# Interface mutations in an antibody Fv against an actinomycete glyoxalase

The binder covers a stretch of β-sheet, an adjoining loop and one side of a helix on a glyoxalase from Actinomycetes.

Target sequence: MTGFHHVEVWITNLEEAVNEWGWLLNRLGFILENSWEEGQSWAIGSAYLTLTTSPNTTATAHDRRRPGVNHLAFKAGSPTSVDSIMSDAPVHGWRPLYHDRYPHAGGQDHYAGWLENTAGFKAEVVAEQVPHTREFLS

Starting Fv: VH: QVQLQQSGSEMARPGASVKLPCKASGDTSTNYLMHWVKQRHGHGPEWIGNILPSQGFTNYAEKFKNKVTLTVDRSSRTVYMHLSRLTSEDSAVYYCTRQGKNGAMAYWGQGTSLTVSS VL: DILMTQTPLSLPVSLGDQASISCRSSQNLLRSAGKTFLEWYLQRPGQSPKLLIYKASNRASGVPDRFSGSGSGTDFTLKISRVEAEDLGIYYCFQSFSSPRTFGGGTKLEIK

A model of the two together, with the target as the first chain:
């Protein structure tokens, strides 16, 4: 079986990352599997996401505009689940992005919300596309 | 030094609920997982689940999801294990244990002996 | 669920003997950065379990160097170079790799 084994996200402040990322990952159904002094591991199915500080970082701040990973996108279930996460996110350190085009900032067939945390990481929560019954009957 | 204080004995009738405390002292950090372990007399230990006290995130073994709820009172630094709809099968010693920096269950309470009988 | 199988179930020894206990997991316990989520615990009669080894081979604080853990993947071993009276009890391997976390069935180290 192929697919992602894991994603490792380097952060600079574990307590802040746990407050913000931990909330989001928990709402998305990730399970906190491991927690240690430098980081945490959050599982979903056979894959996992690791949040960790690292002595090997070369910068003090994340910059998603540099070549590399711009954001992570997560399946969030139904459109209602996306709406709920987006409504609750601000009190957990996640600022909505592209709100004037919500929920179709990524296109008419894409039901999603985008979030930025206090460290500048961008996350996208995406509804699973379920064809509308009327659209299928054509 | 981390110490975990548990009640020594608890008694309950079938069908009742009980709330078992685990109070942490010494190192008061809330960023370490607190686990619960069941051990019936003459049997090996069995992992129930855990909680991250700083955020309240929980994880349960499937067989305990409808029996156990873990909660935290941050002001008293106490984690509670709530057991519901008690039966004689719930009679056991229940340990709370906190992970250390290495991630393993480094600090253990003395255990609470729960007896469920009519 | 990850099955943890220990052998032997009972290990009679004389004080001063070397002892060796095996544990096999039904799945590989290795995660990123070479971390293997396998632990060993000792439960002496009437006491709470005590952590001996974490991440397959690291001794916990205060654990004598006569205890050593080894192995990787699915096969793990705990060795005691010279058994002392305080070492008697039941040894459990434990995986902290995934939920539900699970113990092995135990190995009772006892006097011949």
């Amino acid at each position: 079986m192929t697919g992602f084994h894991h994603v490792e996200v380097w952060i600079t402040n574990l307590e802040e990352a746990v407050n913000e990322w931990g909330w989001l990952l928990n709402r998305l159904g990730f399970i906190l599997e491991n927690s240690w002094e430098e980081g945490q591991s959050w599982a979903i199915g056979s894959a996992y996401l690791t949040l960790t500080t690292s002595p090997n970082t070369t910068a003090t701040a994340h910059d998603r505009r540099r070549p590399g990973v711009n954001h992570l996108a997560f399946k969030a279930g139904s459109p209602t689940s996306v709406d709920s996460i987006m409504s609750d996110a601000p009190v957990h350190g996640w600022r909505p992005l592209y709100h004037d085009r919500y929920p179709h900032a990524g296109g008419q067939d894409h039901y999603a919300g985008w979030l930025e945390n206090t460290a500048g990481f961008k996350a996208e929560v995406v509804a699973e596309q379920v064809p509308h019954t009327r659209e299928f009957l054509s | 030094q981390v110490q975990l204080q548990q009640s020594g004995s608890e008694m309950a009738r079938p069908g009742a609920s009980v709330k078992l405390p685990c109070k942490a002292s010494g190192d008061t950090s809330t960023n370490y997982l607190m686990h619960w372990v069941k051990q019936r007399h003459g049997h090996g230990p069995e992992w129930i689940g855990n909680i991250l006290p700083s955020q309240g995130f929980t994880n349960y073994a499937e067989k305990f999801k409808n029996k156990v709820t873990l909660t935290v009172d941050r002001s008293s630094r106490t984690v509670y294990m709530h057991l519901s709809r008690l039966t004689s099968e719930d009679s056991a010693v229940y340990y709370c244990t906190r992970q250390g920096k290495n991630g393993a269950m480094a600090y253990w309470g003395q255990g609470t002996s729960l007896t469920v009988s009519s | 669920d990850i099955l943890m199988t220990q052998t032997p179930l009972s290990l009679p020894v004389s004080l001063g003997d070397q002892a060796s206990i095996s544990c096999r997991s039904s799945q590989n316990l290795l995660r990123s950065a070479g971390k293997t989520f396998l632990e060993w615990y000792l439960q002496r009669p009437g006491q709470s379990p005590k952590l001996l080894i974490y991440k397959a081979s690291n001794r916990a604080s205060g654990v004598p160097d006569r205890f050593s853990g080894s192995g990787s993947g699915t096969d793990f071993t705990l060795k005691i170079s010279r058994v002392e009276a305080e070492d008697l009890g039941i040894y459990y391997c434990f995986q902290s790799f995934s939920s539900p976390r699970t113990f092995g069935g135990g190995t009772k180290l006892e006097i011949k």

All structures and outcomes are computed rather than measured, and real binding may differ. Numbering is sequential along each chain, and binder residues are marked heavy or light.

## 1. Heavy 103

The mutation is asparagine in place of heavy Gly103, a CDR-H3 residue that only grazes target Ser35. In this binder, it is predicted to boost binding and is carried forward.

Heavy Asn103 rests against target Asn34 and Ser35, hydrogen-bonding to the latter's backbone through both main chain and side chain. Its amide probably helps by satisfying an exposed strand backbone.

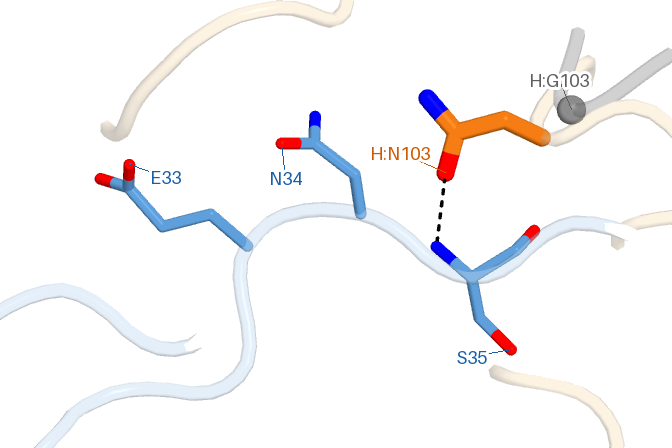
Asparagine (orange) in place of heavy Gly103 (gray), beside target Glu33, Asn34 and Ser35 (blue). Only one of the repeated predictions is pictured each time, with dashes for its possible hydrogen bonds; the text follows the consensus of the predictions, so the two can differ.

## 2. Heavy 57; light 31, 32 and 97

This mutant has arginine in place of heavy Phe57, phenylalanine in place of both light Arg31 and Ser32, and glycine in place of light Phe97. Heavy Phe57 lies against target Gly22, Asn26 and Trp42, while the light residues form polar bonds across the sheet. The predicted effect is strongly unfavorable.

No reliable pose emerges, so the cause is unresolved.

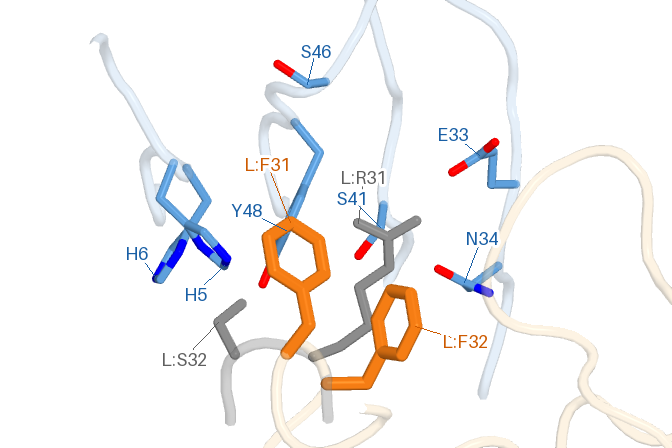
Phenylalanine in place of light Arg31 and Ser32, overlaid on the earlier pose near target His6, Asn34 and Tyr48.

## 3. Heavy 33 and 57; light 33 and 37

Alanine stands in place of heavy Leu33, arginine in place of light Ala33, and methionine in place of both heavy Phe57 and light Phe37. The leucine touches target Leu32, the original alanine brushes target Glu8, and the rings meet target Trp42 and Trp36, respectively. After these mutations, the binder is expected to bind far more loosely.

Its placement is uncertain, and lost aromatic packing is only one possible explanation.

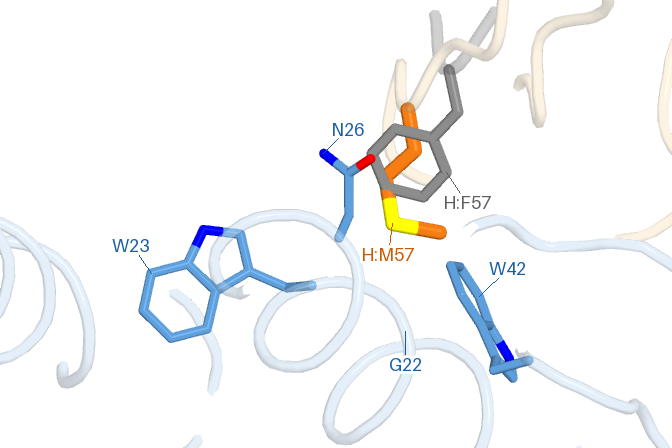
Methionine in place of heavy Phe57, with target Gly22, Trp23, Asn26 and Trp42.

## 4. Heavy 29 and 103; light 32 and 35

Here asparagine is in place of both heavy Ser29 and light Lys35, glycine in place of heavy Asn103, and proline in place of light Ser32. Heavy Ser29 has no stable contact, and heavy Asn103 holds target Ser35. Light Ser32 hydrogen-bonds to target Glu8, Tyr48 and Thr50, and light Lys35 meets target Trp36 and Glu38. Relative to the best design so far, this is predicted to be a much poorer binder.

Neither new asparagine engages, and glycine gives up the bonds to target Ser35. Proline, lacking a hydroxyl and a backbone NH, merely touches target His6. These polar losses probably add up.

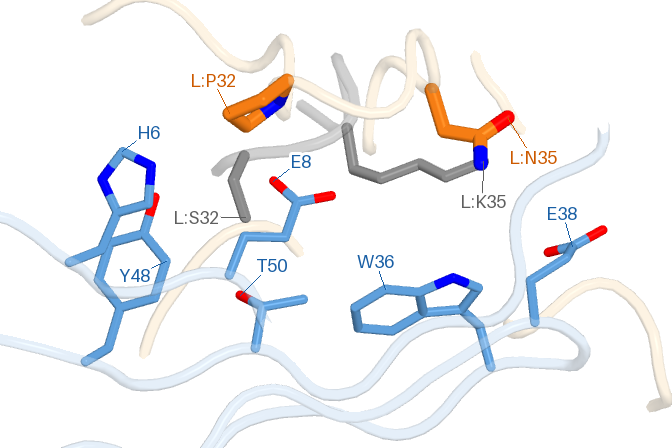
Proline in place of light Ser32 and asparagine in place of light Lys35, near target Glu8, Trp36, Glu38 and Tyr48.

## 5. Heavy 33 and 100

The mutant carries tyrosine in place of heavy Leu33, which contacts target Leu32, and aspartate in place of heavy Gly100, which skims target Ser35. The pair boosts predicted binding, and both are carried forward.

Tyrosine keeps the packing and adds a hydrogen bond to the target Leu32 backbone. Aspartate makes no lasting contact, but neighboring heavy Lys101 gains a salt bridge to target Glu37, while some contacts elsewhere lapse. Either mutation could account for the gain.

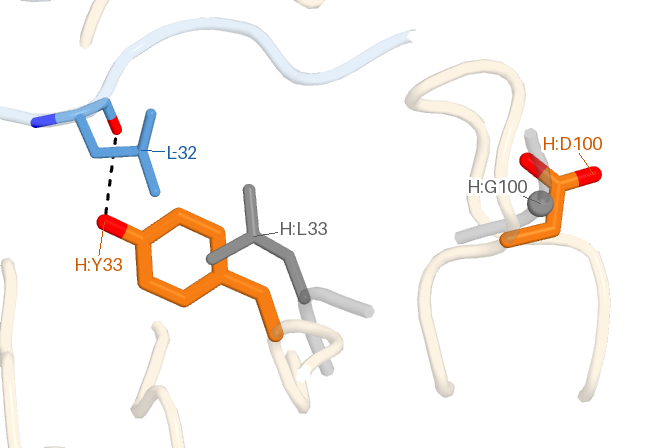
Tyrosine in place of heavy Leu33 and aspartate in place of heavy Gly100, with target Leu32.

## 6. Heavy 33, 55 and 103; light 32

The mutations are leucine in place of heavy Tyr33, glutamate in place of heavy Gln55, glycine in place of heavy Asn103, and proline in place of light Ser32. The glutamine scarcely reaches target Asn19, and the other original residues hydrogen-bond to the sheet. The computed effect is highly unfavorable.

Glutamate bonds to target Asn19, but the other positions lose their hydrogen bonds. The glycine and proline shared with mutant 4 are plausible causes.

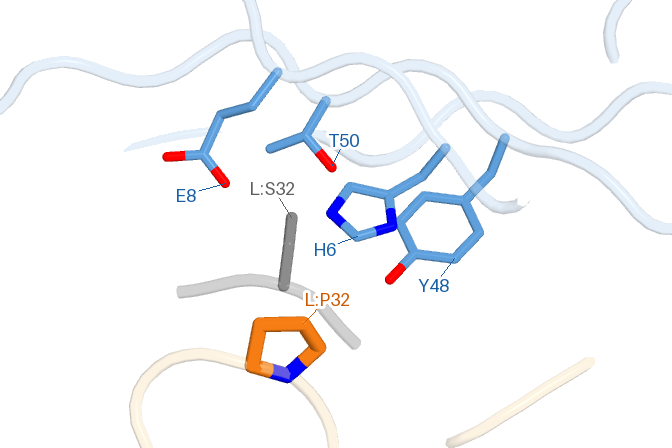
Proline in place of light Ser32, with target His6, Glu8, Tyr48 and Thr50.

## 7. Heavy 33 and 103; light 32 and 97

This mutant puts serine in place of heavy Tyr33, isoleucine in place of both heavy Asn103 and light Ser32, and leucine in place of light Phe97. The originals' hydrogen-bond partners include target Leu32, Ser35, Glu8 and Asn34, respectively. Afterward, the binder is expected to bind much more loosely.

The complex cannot be modelled with confidence, though isoleucine side chains could not supply the former hydrogen bonds.

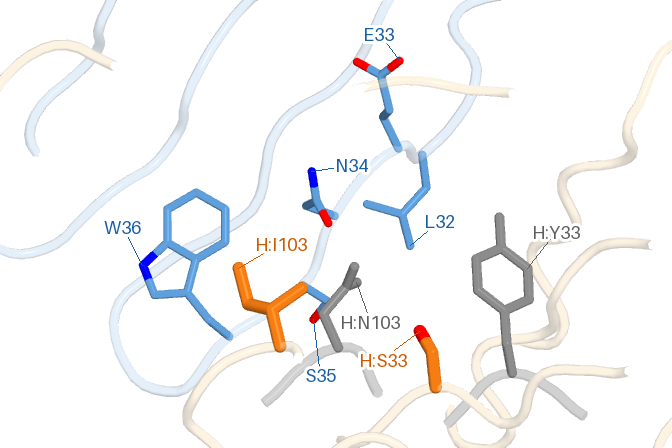
Isoleucine in place of heavy Asn103 and serine in place of heavy Tyr33, along target Leu32 to Trp36.

## 8. Light 32

Asparagine sits in place of light Ser32, the CDR-L1 residue facing target His6, Glu8, Tyr48 and Thr50. Relative to the best design so far, it gives an about equivalent predicted binder, and serine stays.

Asparagine preserves the hydrogen bonds and adds packing against target Thr50. Either small polar side chain appears to suit this site.

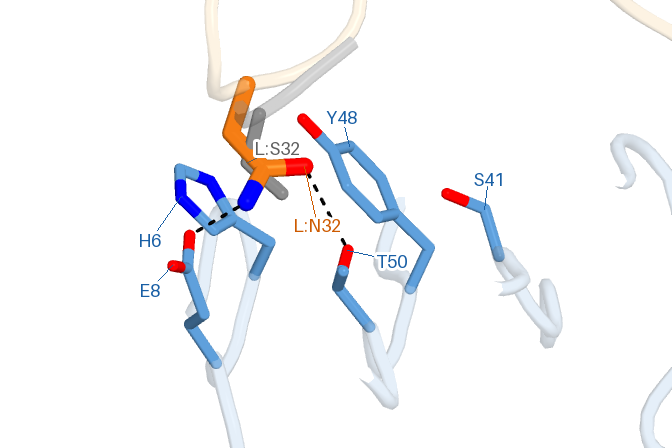
Asparagine in place of light Ser32, with target His6, Glu8, Tyr48 and Thr50.

## 9. Heavy 103; light 37

Threonine is in place of heavy Asn103, which engages target Asn34 and Ser35, and alanine in place of light Phe37, which covers target Asn34 and Trp36. In this binder, the pair sharply reduces predicted binding.

The Fv docks differently, with threonine just reaching target Glu33 and alanine making no stable contact. Removing support around target Asn34 may unseat it.

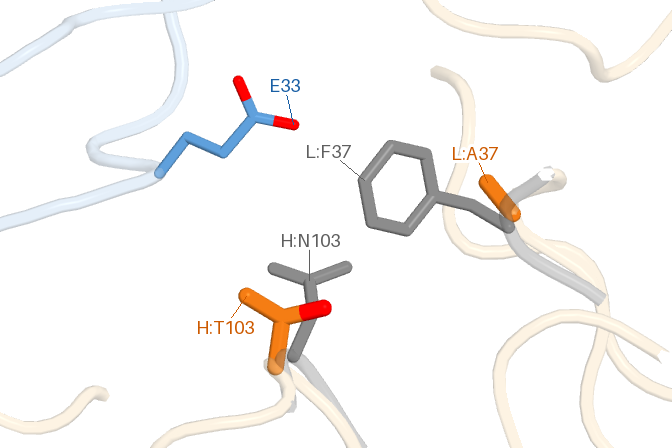
Threonine in place of heavy Asn103 and alanine in place of light Phe37, near target Glu33, with the earlier binder overlaid on the new pose.

## 10. Heavy 57; light 97

The mutant has lysine in place of heavy Phe57, which leans on target Asn26 and Trp42, and tyrosine in place of light Phe97, whose backbone bonds to target Asn34. The modelled effect is very unfavorable.

Lysine hydrogen-bonds to target Asn26 but leaves target Trp42, and tyrosine makes only glancing contacts. Lost ring packing, the lost backbone bond or both may be responsible.

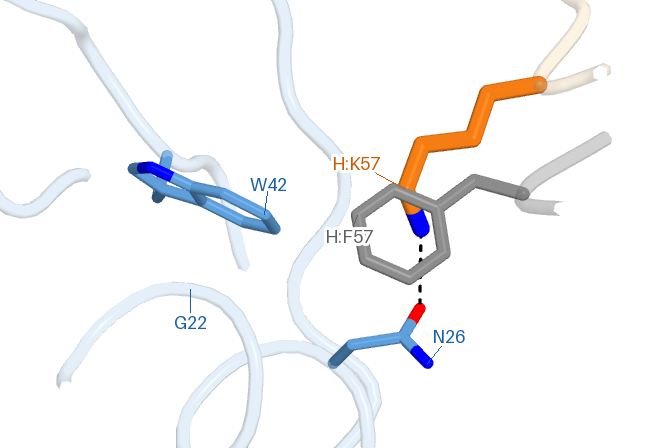
Lysine in place of heavy Phe57, with target Gly22, Asn26 and Trp42.

## 11. Heavy 31

Leucine stands in place of heavy Asn31, a CDR-H1 residue without a persistent target contact. After this mutation, the binder is expected to bind about as before, and asparagine stays.

Leucine also finds no steady partner, which probably explains the result.

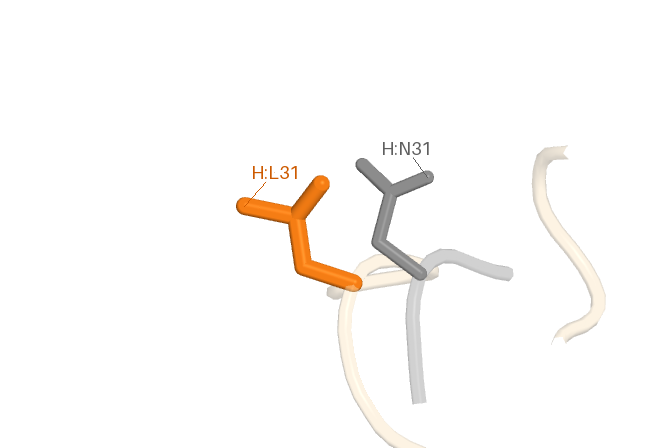
Leucine in place of heavy Asn31, with no target residue near enough to show.

## 12. Heavy 101

The mutation is proline in place of heavy Lys101, which holds target Glu37 through packing, a backbone hydrogen bond and a salt bridge. It makes a poorer predicted binder than the best design so far.

Only the backbone bond survives, suggesting that the long, positive side chain matters, although proline may also constrain the loop.

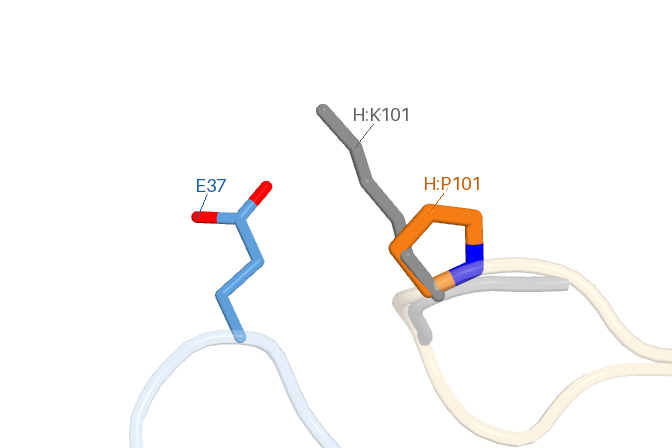
Proline in place of heavy Lys101, beside target Glu37.

## 13. Heavy 33 and 103; light 31 and 32

Here alanine is in place of heavy Tyr33, valine in place of light Arg31, and threonine in place of both heavy Asn103 and light Ser32. The original heavy residues bond to target Leu32 and Ser35, and the light ones to target Glu8, Asn34, Tyr48 and Thr50. Together, the mutations greatly reduce predicted binding.

No dependable pose is available to explain the loss.

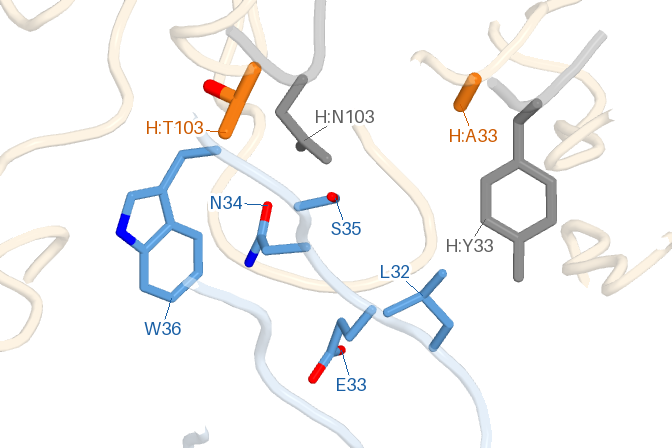
Threonine in place of heavy Asn103 and alanine in place of heavy Tyr33, along target Leu32 to Trp36.

## 14. Heavy 31 and 33; light 32 and 35

This mutant has leucine in place of both heavy Asn31 and Tyr33, asparagine in place of light Ser32, and methionine in place of light Lys35. Heavy Asn31 is unengaged, heavy Tyr33 and light Ser32 bond to the sheet, and light Lys35 meets target Trp36 and Glu38. The predicted effect is favorable, and all are kept.

Heavy Leu31 now nestles against target Leu14, Glu15 and Val18 on the helix, and its backbone bonds to target Ser35. Heavy Thr30 and Gln55 gain bonds to target Glu15 and Asn19. Heavy Leu33 and light Met35 retain packing but shed polar contacts, light Asn32 keeps the serine's bonds, and heavy Asn103 loses its main-chain bond. The added helix coverage may explain the gain, but heavy Leu31 alone has no clear effect in mutant 11, so any benefit seems to depend on the accompanying mutations.

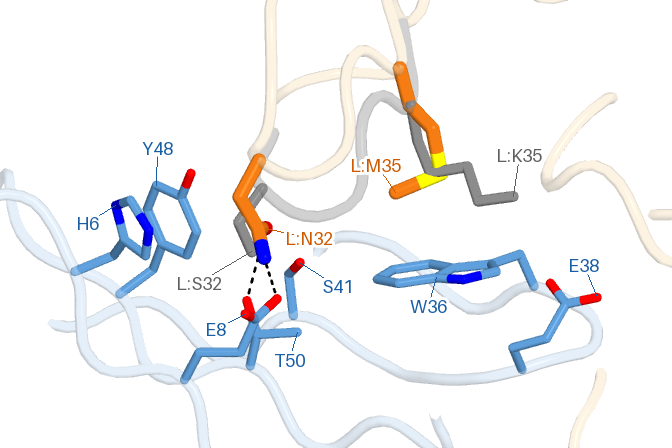
Asparagine in place of light Ser32 and methionine in place of light Lys35, near target Glu8, Trp36, Glu38 and Tyr48.

## What the predictions favor

Mutant 14 is the best design overall, with a confidently modelled interface and far better predicted binding than the start. It carries heavy Leu31, Asp100 and Asn103, and light Asn32 and Met35.

Final Fv: VH: QVQLQQSGSEMARPGASVKLPCKASGDTSTLYLMHWVKQRHGHGPEWIGNILPSQGFTNYAEKFKNKVTLTVDRSSRTVYMHLSRLTSEDSAVYYCTRQDKNNAMAYWGQGTSLTVSS VL: DILMTQTPLSLPVSLGDQASISCRSSQNLLRNAGMTFLEWYLQRPGQSPKLLIYKASNRASGVPDRFSGSGSGTDFTLKISRVEAEDLGIYYCFQSFSSPRTFGGGTKLEIK

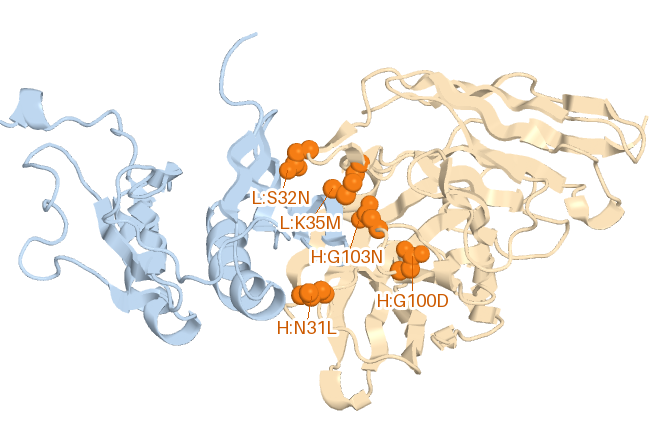
The final complex, with the target pale blue, the binder pale orange and side chains differing from the start as orange spheres.

The predictions favor hydrogen bonding along target Glu33 to Glu37, with asparagine at heavy 103 for the strand backbone and lysine at heavy 101 for the acidic loop. They favor serine or asparagine at light 32, facing target Glu8 and Thr50. Around this polar center, the best designs keep aromatic rings at heavy 57 and light 37, arginine at light 31, and leucine or tyrosine at heavy 33. In a suitable combination, leucine at heavy 31 extends coverage of the helix.

The predictions disfavor proline at heavy 101. They also disfavor combinations that replace heavy Asn103, remove either aromatic ring, or put proline or a bulky hydrophobic residue at light 32, although the separate cost of each mutation in those combinations is unknown.